Mutations in a minibinder against TusC

The starting design was a 70-residue minibinder that laid its first strand alongside a strand of the target, the sulfurtransferase complex subunit TusC from Pseudomonadota, and rested its helix against a target helix.

Target sequence: MSTANTSAVTGSKPGQTAKTTVILFSQPPYDGQSSREAIDVMLSFAAYGQRVQPVFTGNGVFQLVKHQNPAKIGAKSPIKILSAPGLYGIEKVHIDRDSLLARGLTARDIFIDYDEVATSEISTLIHHADQVLIY

Starting binder sequence: GEELVATIAHKLGVIPVIRRTDDGRYILYDFDPDTGELTELLSYPASEYFRFLPEFMELFFRAVEERRRQ

In silico complex, binder last:
Amino acid sequence: MSTANTSAVTGSKPGQTAKTTVILFSQPPYDGQSSREAIDVMLSFAAYGQRVQPVFTGNGVFQLVKHQNPAKIGAKSPIKILSAPGLYGIEKVHIDRDSLLARGLTARDIFIDYDEVATSEISTLIHHADQVLIY
Amino acid sequence: GEELVATIAHKLGVIPVIRRTDDGRYILYDFDPDTGELTELLSYPASEYFRFLPEFMELFFRAVEERRRQ
Repeated sequence: MSTANTSAVTGSKPGQTAKTTVILFSQPPYDGQSSREAIDVMLSFAAYGQRVQPVFTGNGVFQLVKHQNPAKIGAKSPIKILSAPGLYGIEKVHIDRDSLLARGLTARDIFIDYDEVATSEISTLIHHADQVLIY
Repeated sequence: GEELVATIAHKLGVIPVIRRTDDGRYILYDFDPDTGELTELLSYPASEYFRFLPEFMELFFRAVEERRRQ
């Protein structure tokens, strides 16, 4: 059923409603339980046929930062599932460029592949989404 | 108290809020943005978490469909 190629993010047809869900991660990391819960809700939306667009903004960008001790602390984070190839229905992570800049963070600090986006692009994604999950 | 787990804002105005209590219960609320009130729709202990999520999803999309028919 699913098509492998999607260049557009909105309203795709044919034969399938392109319902989209933006997941906005704006809070700093707290613990594994909260991260697990967010992932479970996200995966539930994907299981119900949503195209899920994870977006990290504000203090949420700290959820993606490499730890000073690289001994697997970041590697075991539930959020790392977002970097897995072939995760059906889950798009590549977007990170707000201004949020990174305001916090002195660069790509070297981030442990996941991502698309860096302008805040206006995030506003556009939110405006066109069928729903937004707020974390 | 309760910790916020998730807030979902649908473009048709369906706004579920999921919270977790100190003893681990998961509670689904419907948020009414006009009154500011939360109405409890579903509550499960943590041991039944895998029943909570599917029921939340079904209630959410049913509510969305009802709004769409208005």

Binder Thr7, Ala9 and Lys11 made backbone hydrogen bonds to target Ile134, Val132 and Asp130, respectively. Binder Ile8, Phe56, Met57, Phe60 and Phe61 gathered around target Phe45, while binder Arg20 and Tyr26 engaged target Glu37. All structures and binding outcomes here were computed, not measured. Each candidate was built from, and compared with, the best design so far, called the baseline.

1. The predicted binding verdict on Ile8 to Trp with Lys11 to Arg was much worse. Binder Ile8 had nestled against target Phe45, Gln131 and Leu133, and Lys11 had formed a salt bridge with target Asp130. The candidate could not be placed reliably. Arginine keeps the charge, so tryptophan's bulk is the likelier culprit, though neither was tested alone.

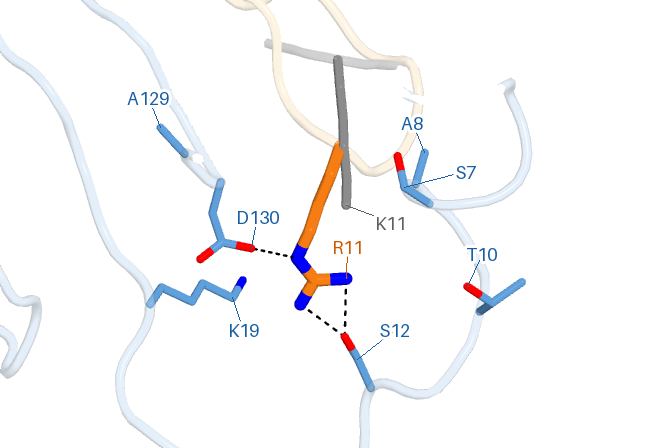
Lys11 to Arg near target Lys19, Ala129 and Asp130, with the old side chain gray, the new one orange and target residues blue. The close-ups each come from a single predicted structure, whose polar contacts are dashed; the text follows the consensus of the predictions, so the two can differ.

2. The Val5 to Ile plus Ala9 to Tyr variant showed poorer predicted binding. Binder Val5 had leaned on target Glu37, and Ala9 had paired with the backbone of target Val132. Larger side chains may have disturbed the pairing strand, but the new pose was too uncertain to tell.

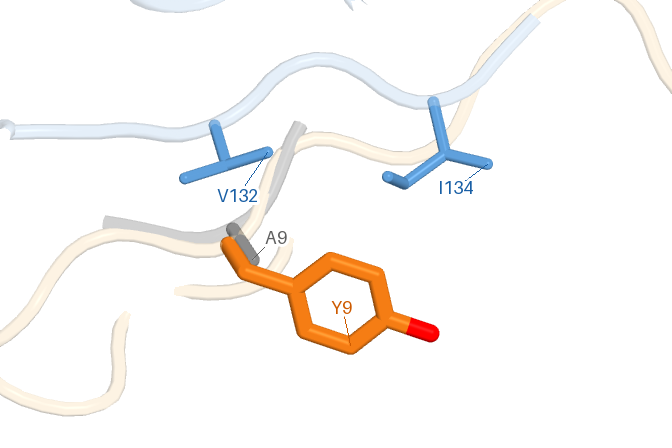
Ala9 to Tyr beside target Val132 and Ile134.

3. What Tyr26 to Lys with Phe60 to Leu did to modelled binding was weaken it sharply. Binder Tyr26 had hydrogen-bonded to target Glu37, and Phe60 had lain against target Phe45 and Gln131. No dependable pose emerged. Lysine could attract glutamate, but apparently that did not repay the loss of both aromatic rings.

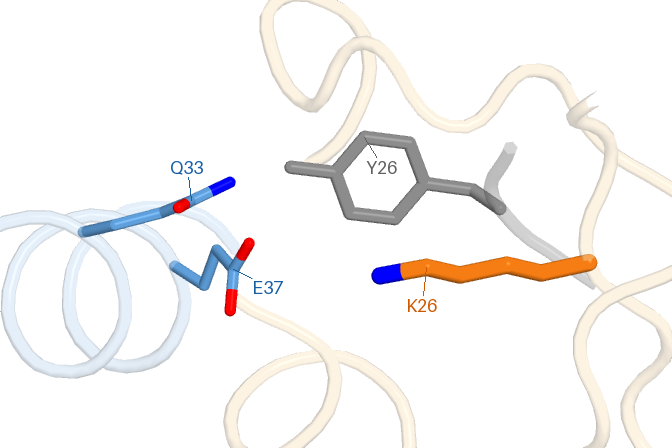
Tyr26 to Lys, overlaid on the baseline pose, near target Gln33 and Glu37.

4. For Met57 to Val, the computed verdict was much worse binding. Binder Met57 had stretched across target Ser44, Phe45 and Tyr48, and with valine the placement became uncertain. A short, branched side chain probably cannot span that patch, and valine is also less comfortable in a helix.

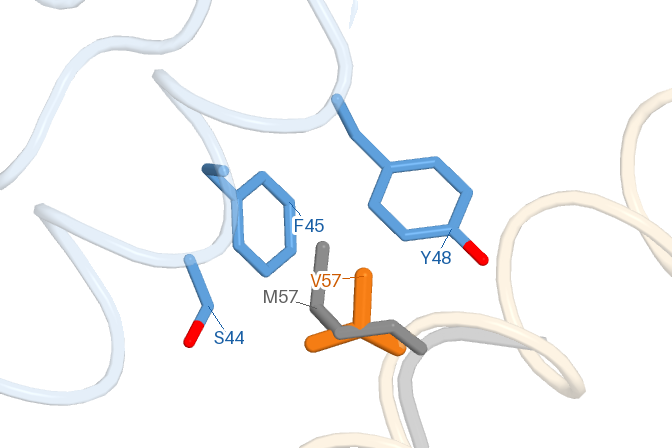
Met57 to Val facing target Ser44, Phe45 and Tyr48.

5. The Glu3 to Arg variant showed better predicted binding. Binder Glu3, early in the first strand, had no stable partner, whereas arginine formed a salt bridge with target Glu37. That charge pairing seemingly outweighed losing binder Arg20's contact with target Gln33 and binder Tyr49's hydrogen bond to target Asp40. This became the baseline.

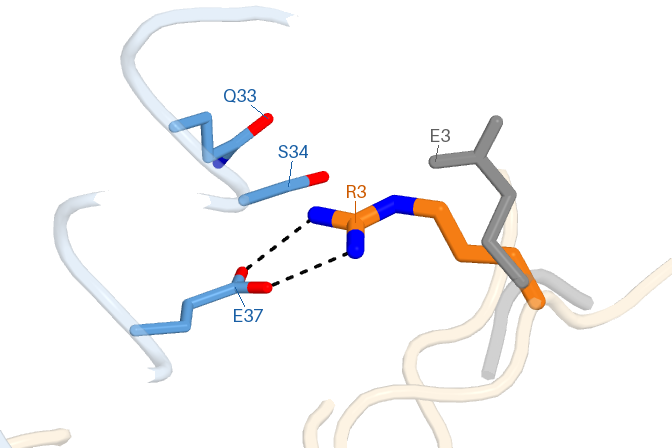
Glu3 to Arg near target Gln33, Ser34 and Glu37.

6. What Ala6 to Met with Thr7 to Ile did to predicted binding was strengthen it. Binder Ala6 had touched target Tyr135, while methionine reached target Ala38, Val41 and Leu133. Binder Ile7 kept the backbone bond to target Ile134 and added packing against it. Burying more nonpolar surface plausibly explains the gain, and both mutations were carried forward.

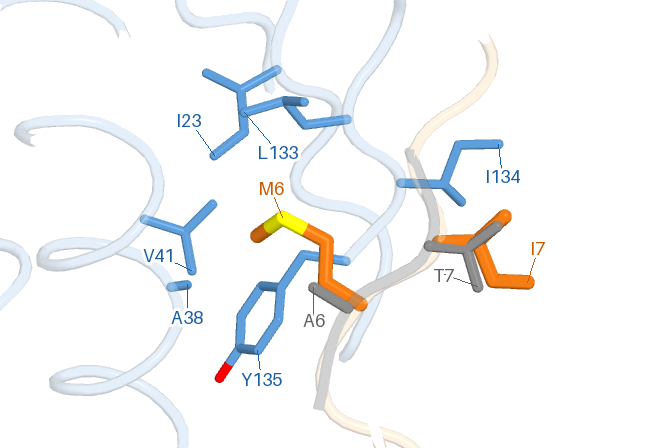
Ala6 to Met and Thr7 to Ile among target Ala38, Val41, Leu133, Ile134 and Tyr135.

7. The verdict on Ile18 to Leu with Glu65 to Leu was a large drop in predicted binding. Neither position, in the second strand and the helix respectively, steadily touched the target before or after. Yet the pose shifted: binder Met6, Leu53 and Phe56 lost target Ala38, Asp40 and Phe45, respectively, while binder Pro54 met target Tyr48. Altered packing within the binder may be responsible.

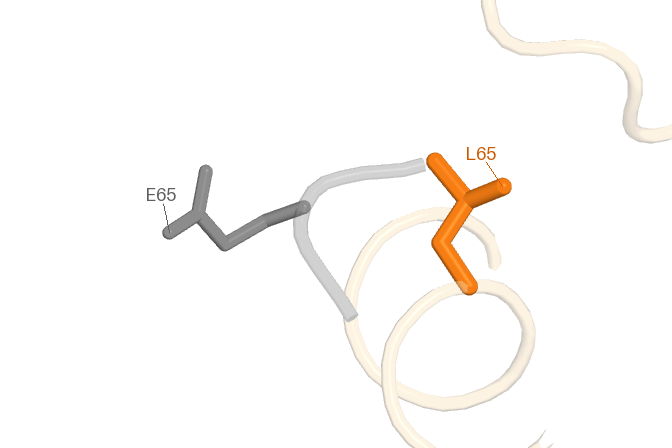
Glu65 to Leu, with the old binder overlaid on the new pose and no target residue close enough to draw.

8. The Arg3 to Tyr variant showed far poorer computed binding. In the baseline, binder Arg3 hydrogen-bonded to target Gln33 as well as pairing with target Glu37. Tyrosine left no trustworthy pose, consistent with a positive charge being valuable here.

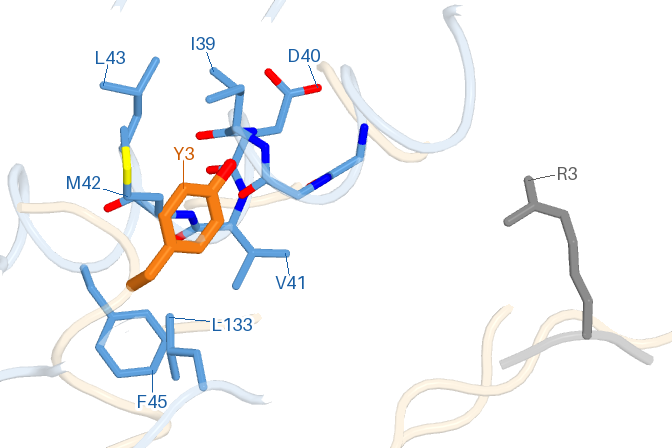
Arg3 to Tyr, overlaid on the baseline pose, with target residues including Glu37, Asp40 and Val41.

9. What Ile18 to Phe did to modelled binding was weaken it greatly. Binder Ile18 had no lasting target contact, and the candidate could not be positioned with confidence, so contacts do not explain this. Together with candidate 7, it suggests that isoleucine's shape supports the binder's fold.

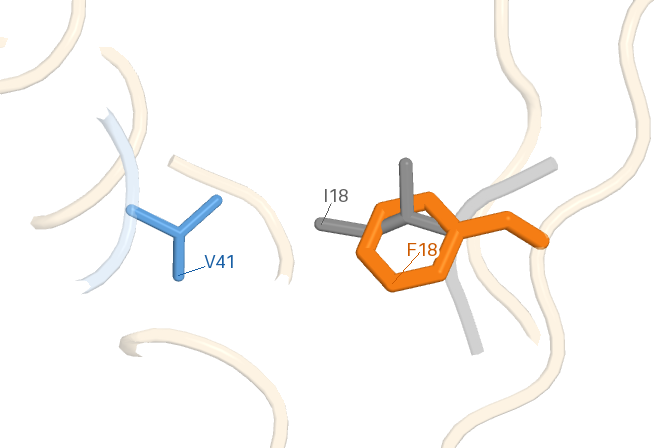
Ile18 to Phe, overlaid on the baseline pose, near target Val41.

10. For Leu53 to Asn with Phe60 to Glu, the predicted verdict was much weaker binding. On the binder helix, Leu53 had rested against target Asp40, and Phe60 against target Phe45 and Gln131. No reliable arrangement was found, probably because polar side chains suit this largely hydrophobic binder face poorly.

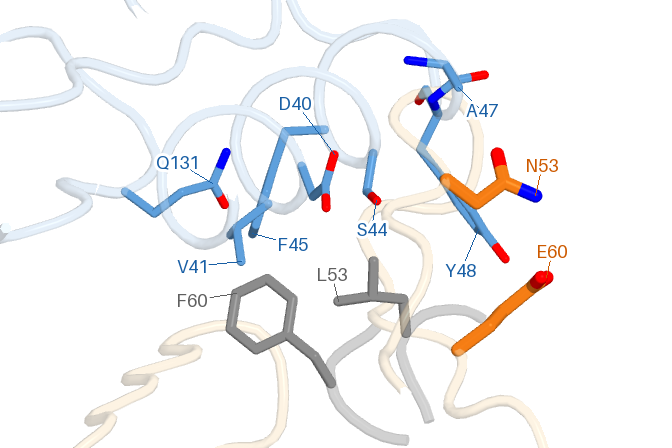
Leu53 to Asn and Phe60 to Glu, overlaid on the baseline pose, near target Asp40, Phe45 and Gln131.

11. The Met6 to Ile plus Arg20 to His variant showed far poorer predicted binding. Binder Met6 had reached target Ala38, Val41 and Leu133, and Arg20 had made a salt bridge with target Glu37. The new placement was doubtful. Isoleucine has less reach and histidine is mostly uncharged, so either could have hurt.

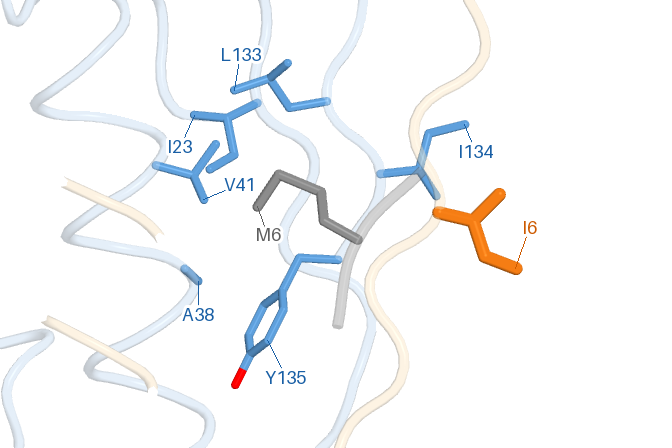
Met6 to Ile, overlaid on the baseline pose, among target Ala38, Val41 and Leu133.

12. What Ala9 to Val with Tyr26 to His did to computed binding was weaken it severely. Binder Val9 kept the backbone bond to target Val132, but His26 only grazed target Glu37, without tyrosine's hydrogen bond. Binder Arg3 and Val5 also lost their hold on that glutamate, and Met6 lost target Ala38. Tyrosine may organize this corner, though valine's part was not separated out.

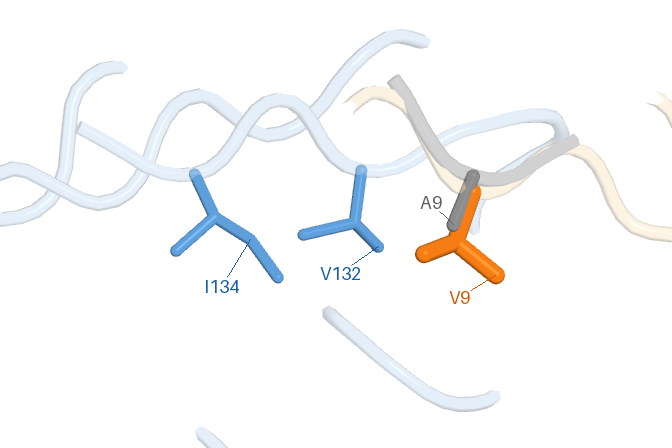
Ala9 to Val beside target Val132 and Ile134.

13. The verdict on Phe50 to Tyr with Pro54 to Glu was improved predicted binding. Binder position 50 had no persistent target contact either way, and position 54 just brushed target Tyr48 in both, so the contacts offer no explanation. Replacing proline may have steadied the helix. Both mutations joined the baseline.

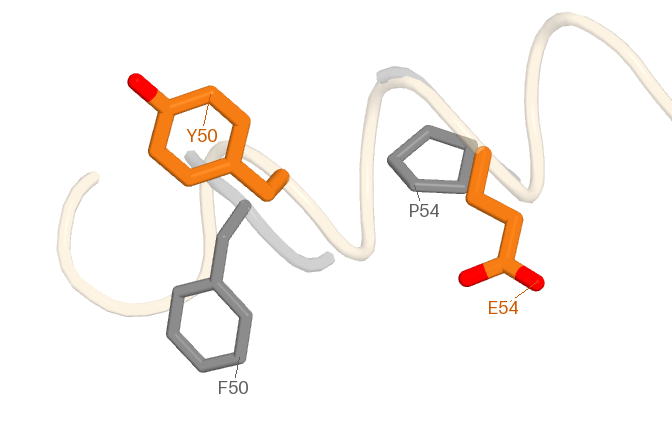
Phe50 to Tyr and Pro54 to Glu, with no target residue close enough to draw.

14. The Met6 to Ala plus Met57 to Arg variant showed much poorer modelled binding. Binder Met6 had contacted target Ala38, Val41, Leu133 and Tyr135, and Met57 had covered target Ser44, Phe45 and Tyr48. No convincing pose remained. Trimming one methionine and putting a charge in place of the other likely compromised both patches.

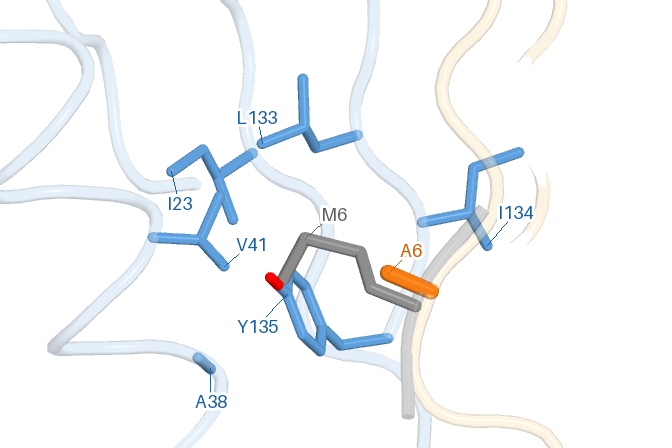
Met6 to Ala among target Ala38, Val41, Leu133 and Tyr135.

15. What Met57 to Thr with Phe60 to Leu did to predicted binding was weaken it greatly. Binder Thr57 hydrogen-bonded to target Ser44 and still met Phe45 and Tyr48, while binder Leu60 kept target Phe45 but lost Gln131. Binder Ile7 and Ile8 lost packing too. Despite some new contacts elsewhere, the smaller side chains seem to have loosened the interface.

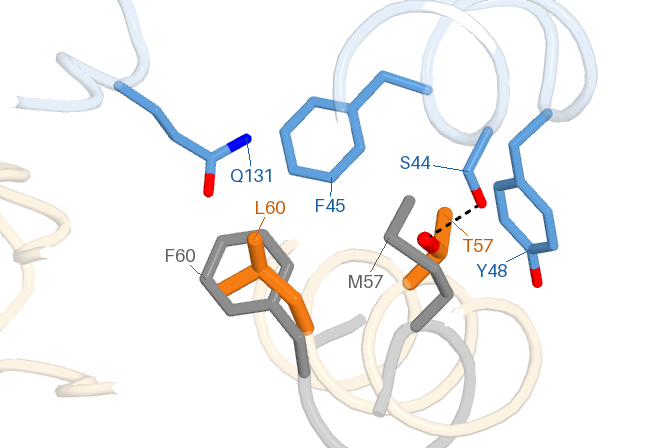
Met57 to Thr and Phe60 to Leu against target Ser44, Phe45, Tyr48 and Gln131.

16. For Ala9 to Arg with Glu58 to Ile, the computed binding verdict was about steady. Binder Arg9 preserved the bond to target Val132, and position 58 still only skimmed target Tyr48. Position 9 binds through its backbone, which may explain why a flexible side chain was tolerated. Neither mutation was kept.

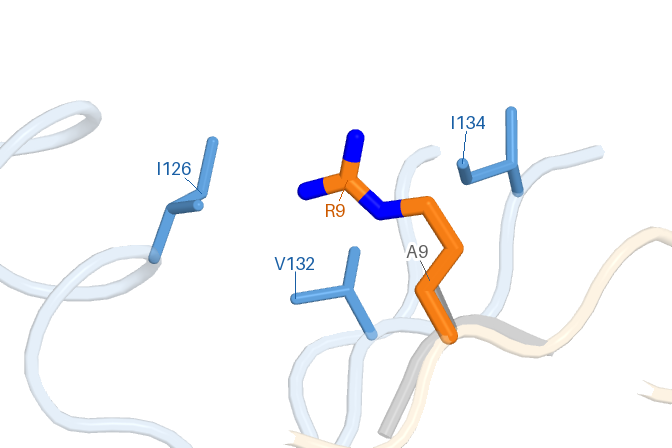
Ala9 to Arg near target Ile126, Val132 and Ile134.

17. The Met6 to Phe plus Lys11 to Pro variant showed far poorer predicted binding. Binder Phe6 retained target Val41, Leu133 and Tyr135 but missed Ala38. Binder Pro11, which has neither an amide hydrogen nor a charge, lost the backbone bond and salt bridge to target Asp130. That probably frayed the strand pairing, and new polar contacts from binder Arg20, Tyr26 and Tyr50 did not compensate.

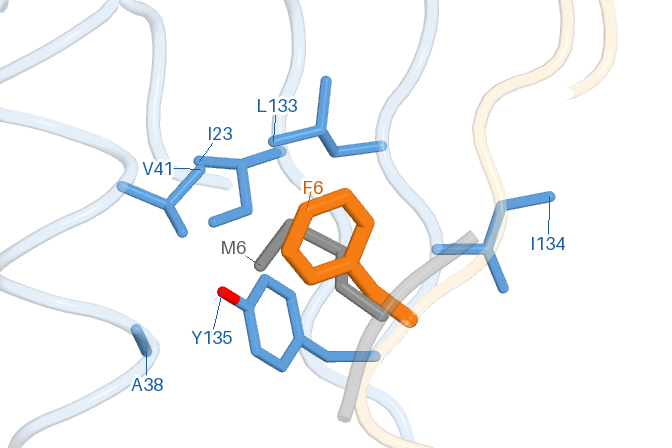
Met6 to Phe among target Ala38, Val41, Leu133 and Tyr135.

18. What Arg20 to Glu with Phe60 to Trp did to modelled binding was weaken it sharply. Binder Arg20 by now had only marginal target contact, but glutamate put a like charge beside target Glu37. Binder Trp60 still met target Phe45 and Gln131, while binder Phe56 traded target Phe45 for Val41, and binder Ile7 and Ile8 lost some packing. Repulsion and crowding may both have contributed.

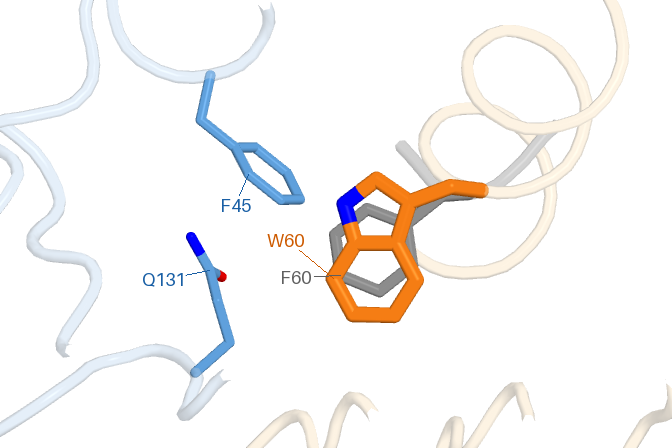
Phe60 to Trp against target Phe45 and Gln131.

19. The verdict on Met6 to Ala alone was worse predicted binding. Alanine kept target Tyr135 but gave up Ala38, Val41 and Leu133, and a new hydrogen bond from binder Arg3 to target Ser34 did not make up for it. This supports a role for methionine in candidate 6, and the steeper fall of candidate 14 suggests that Arg57 did additional harm there.

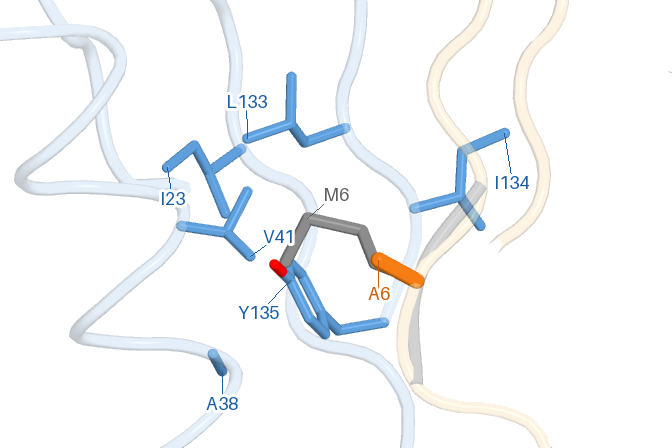
Met6 to Ala with target Ala38, Val41, Leu133 and Tyr135 around it.

The best design was candidate 13, carrying Glu3 to Arg, Ala6 to Met, Thr7 to Ile, Phe50 to Tyr and Pro54 to Glu. Its predicted binding was far better than the starting design's, and its interface was modelled with confidence.

Final binder sequence: GERLVMIIAHKLGVIPVIRRTDDGRYILYDFDPDTGELTELLSYPASEYYRFLEEFMELFFRAVEERRRQ

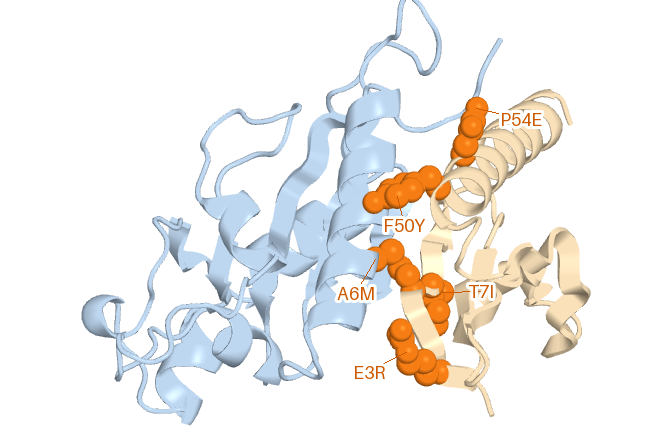
The final complex, with the target pale blue, the binder pale orange and side chains that differ from the start as orange spheres.

Against TusC, the predictions favor a binder strand that pairs with target Ile134, Val132 and Asp130 through positions 7, 9 and 11. They prefer a long, flexible hydrophobic side chain at binder position 6, reaching toward target Ala38 and Val41, and the best design had isoleucines at 7 and 8 and lysine at 11. Around target Phe45 they favor the binder's Met57 with phenylalanines at 56, 60 and 61, and at target Glu37 they favor binder Arg3 and a hydrogen-bonding Tyr26.

Single mutations argue against shortening either binder methionine, swapping Arg3 for an uncharged ring, or enlarging Ile18, even though it makes no steady target contact. Paired mutations warn, less directly, against a bulky ring at binder position 8, proline at 11, an acid at 20, and replacing Tyr26 or Phe60.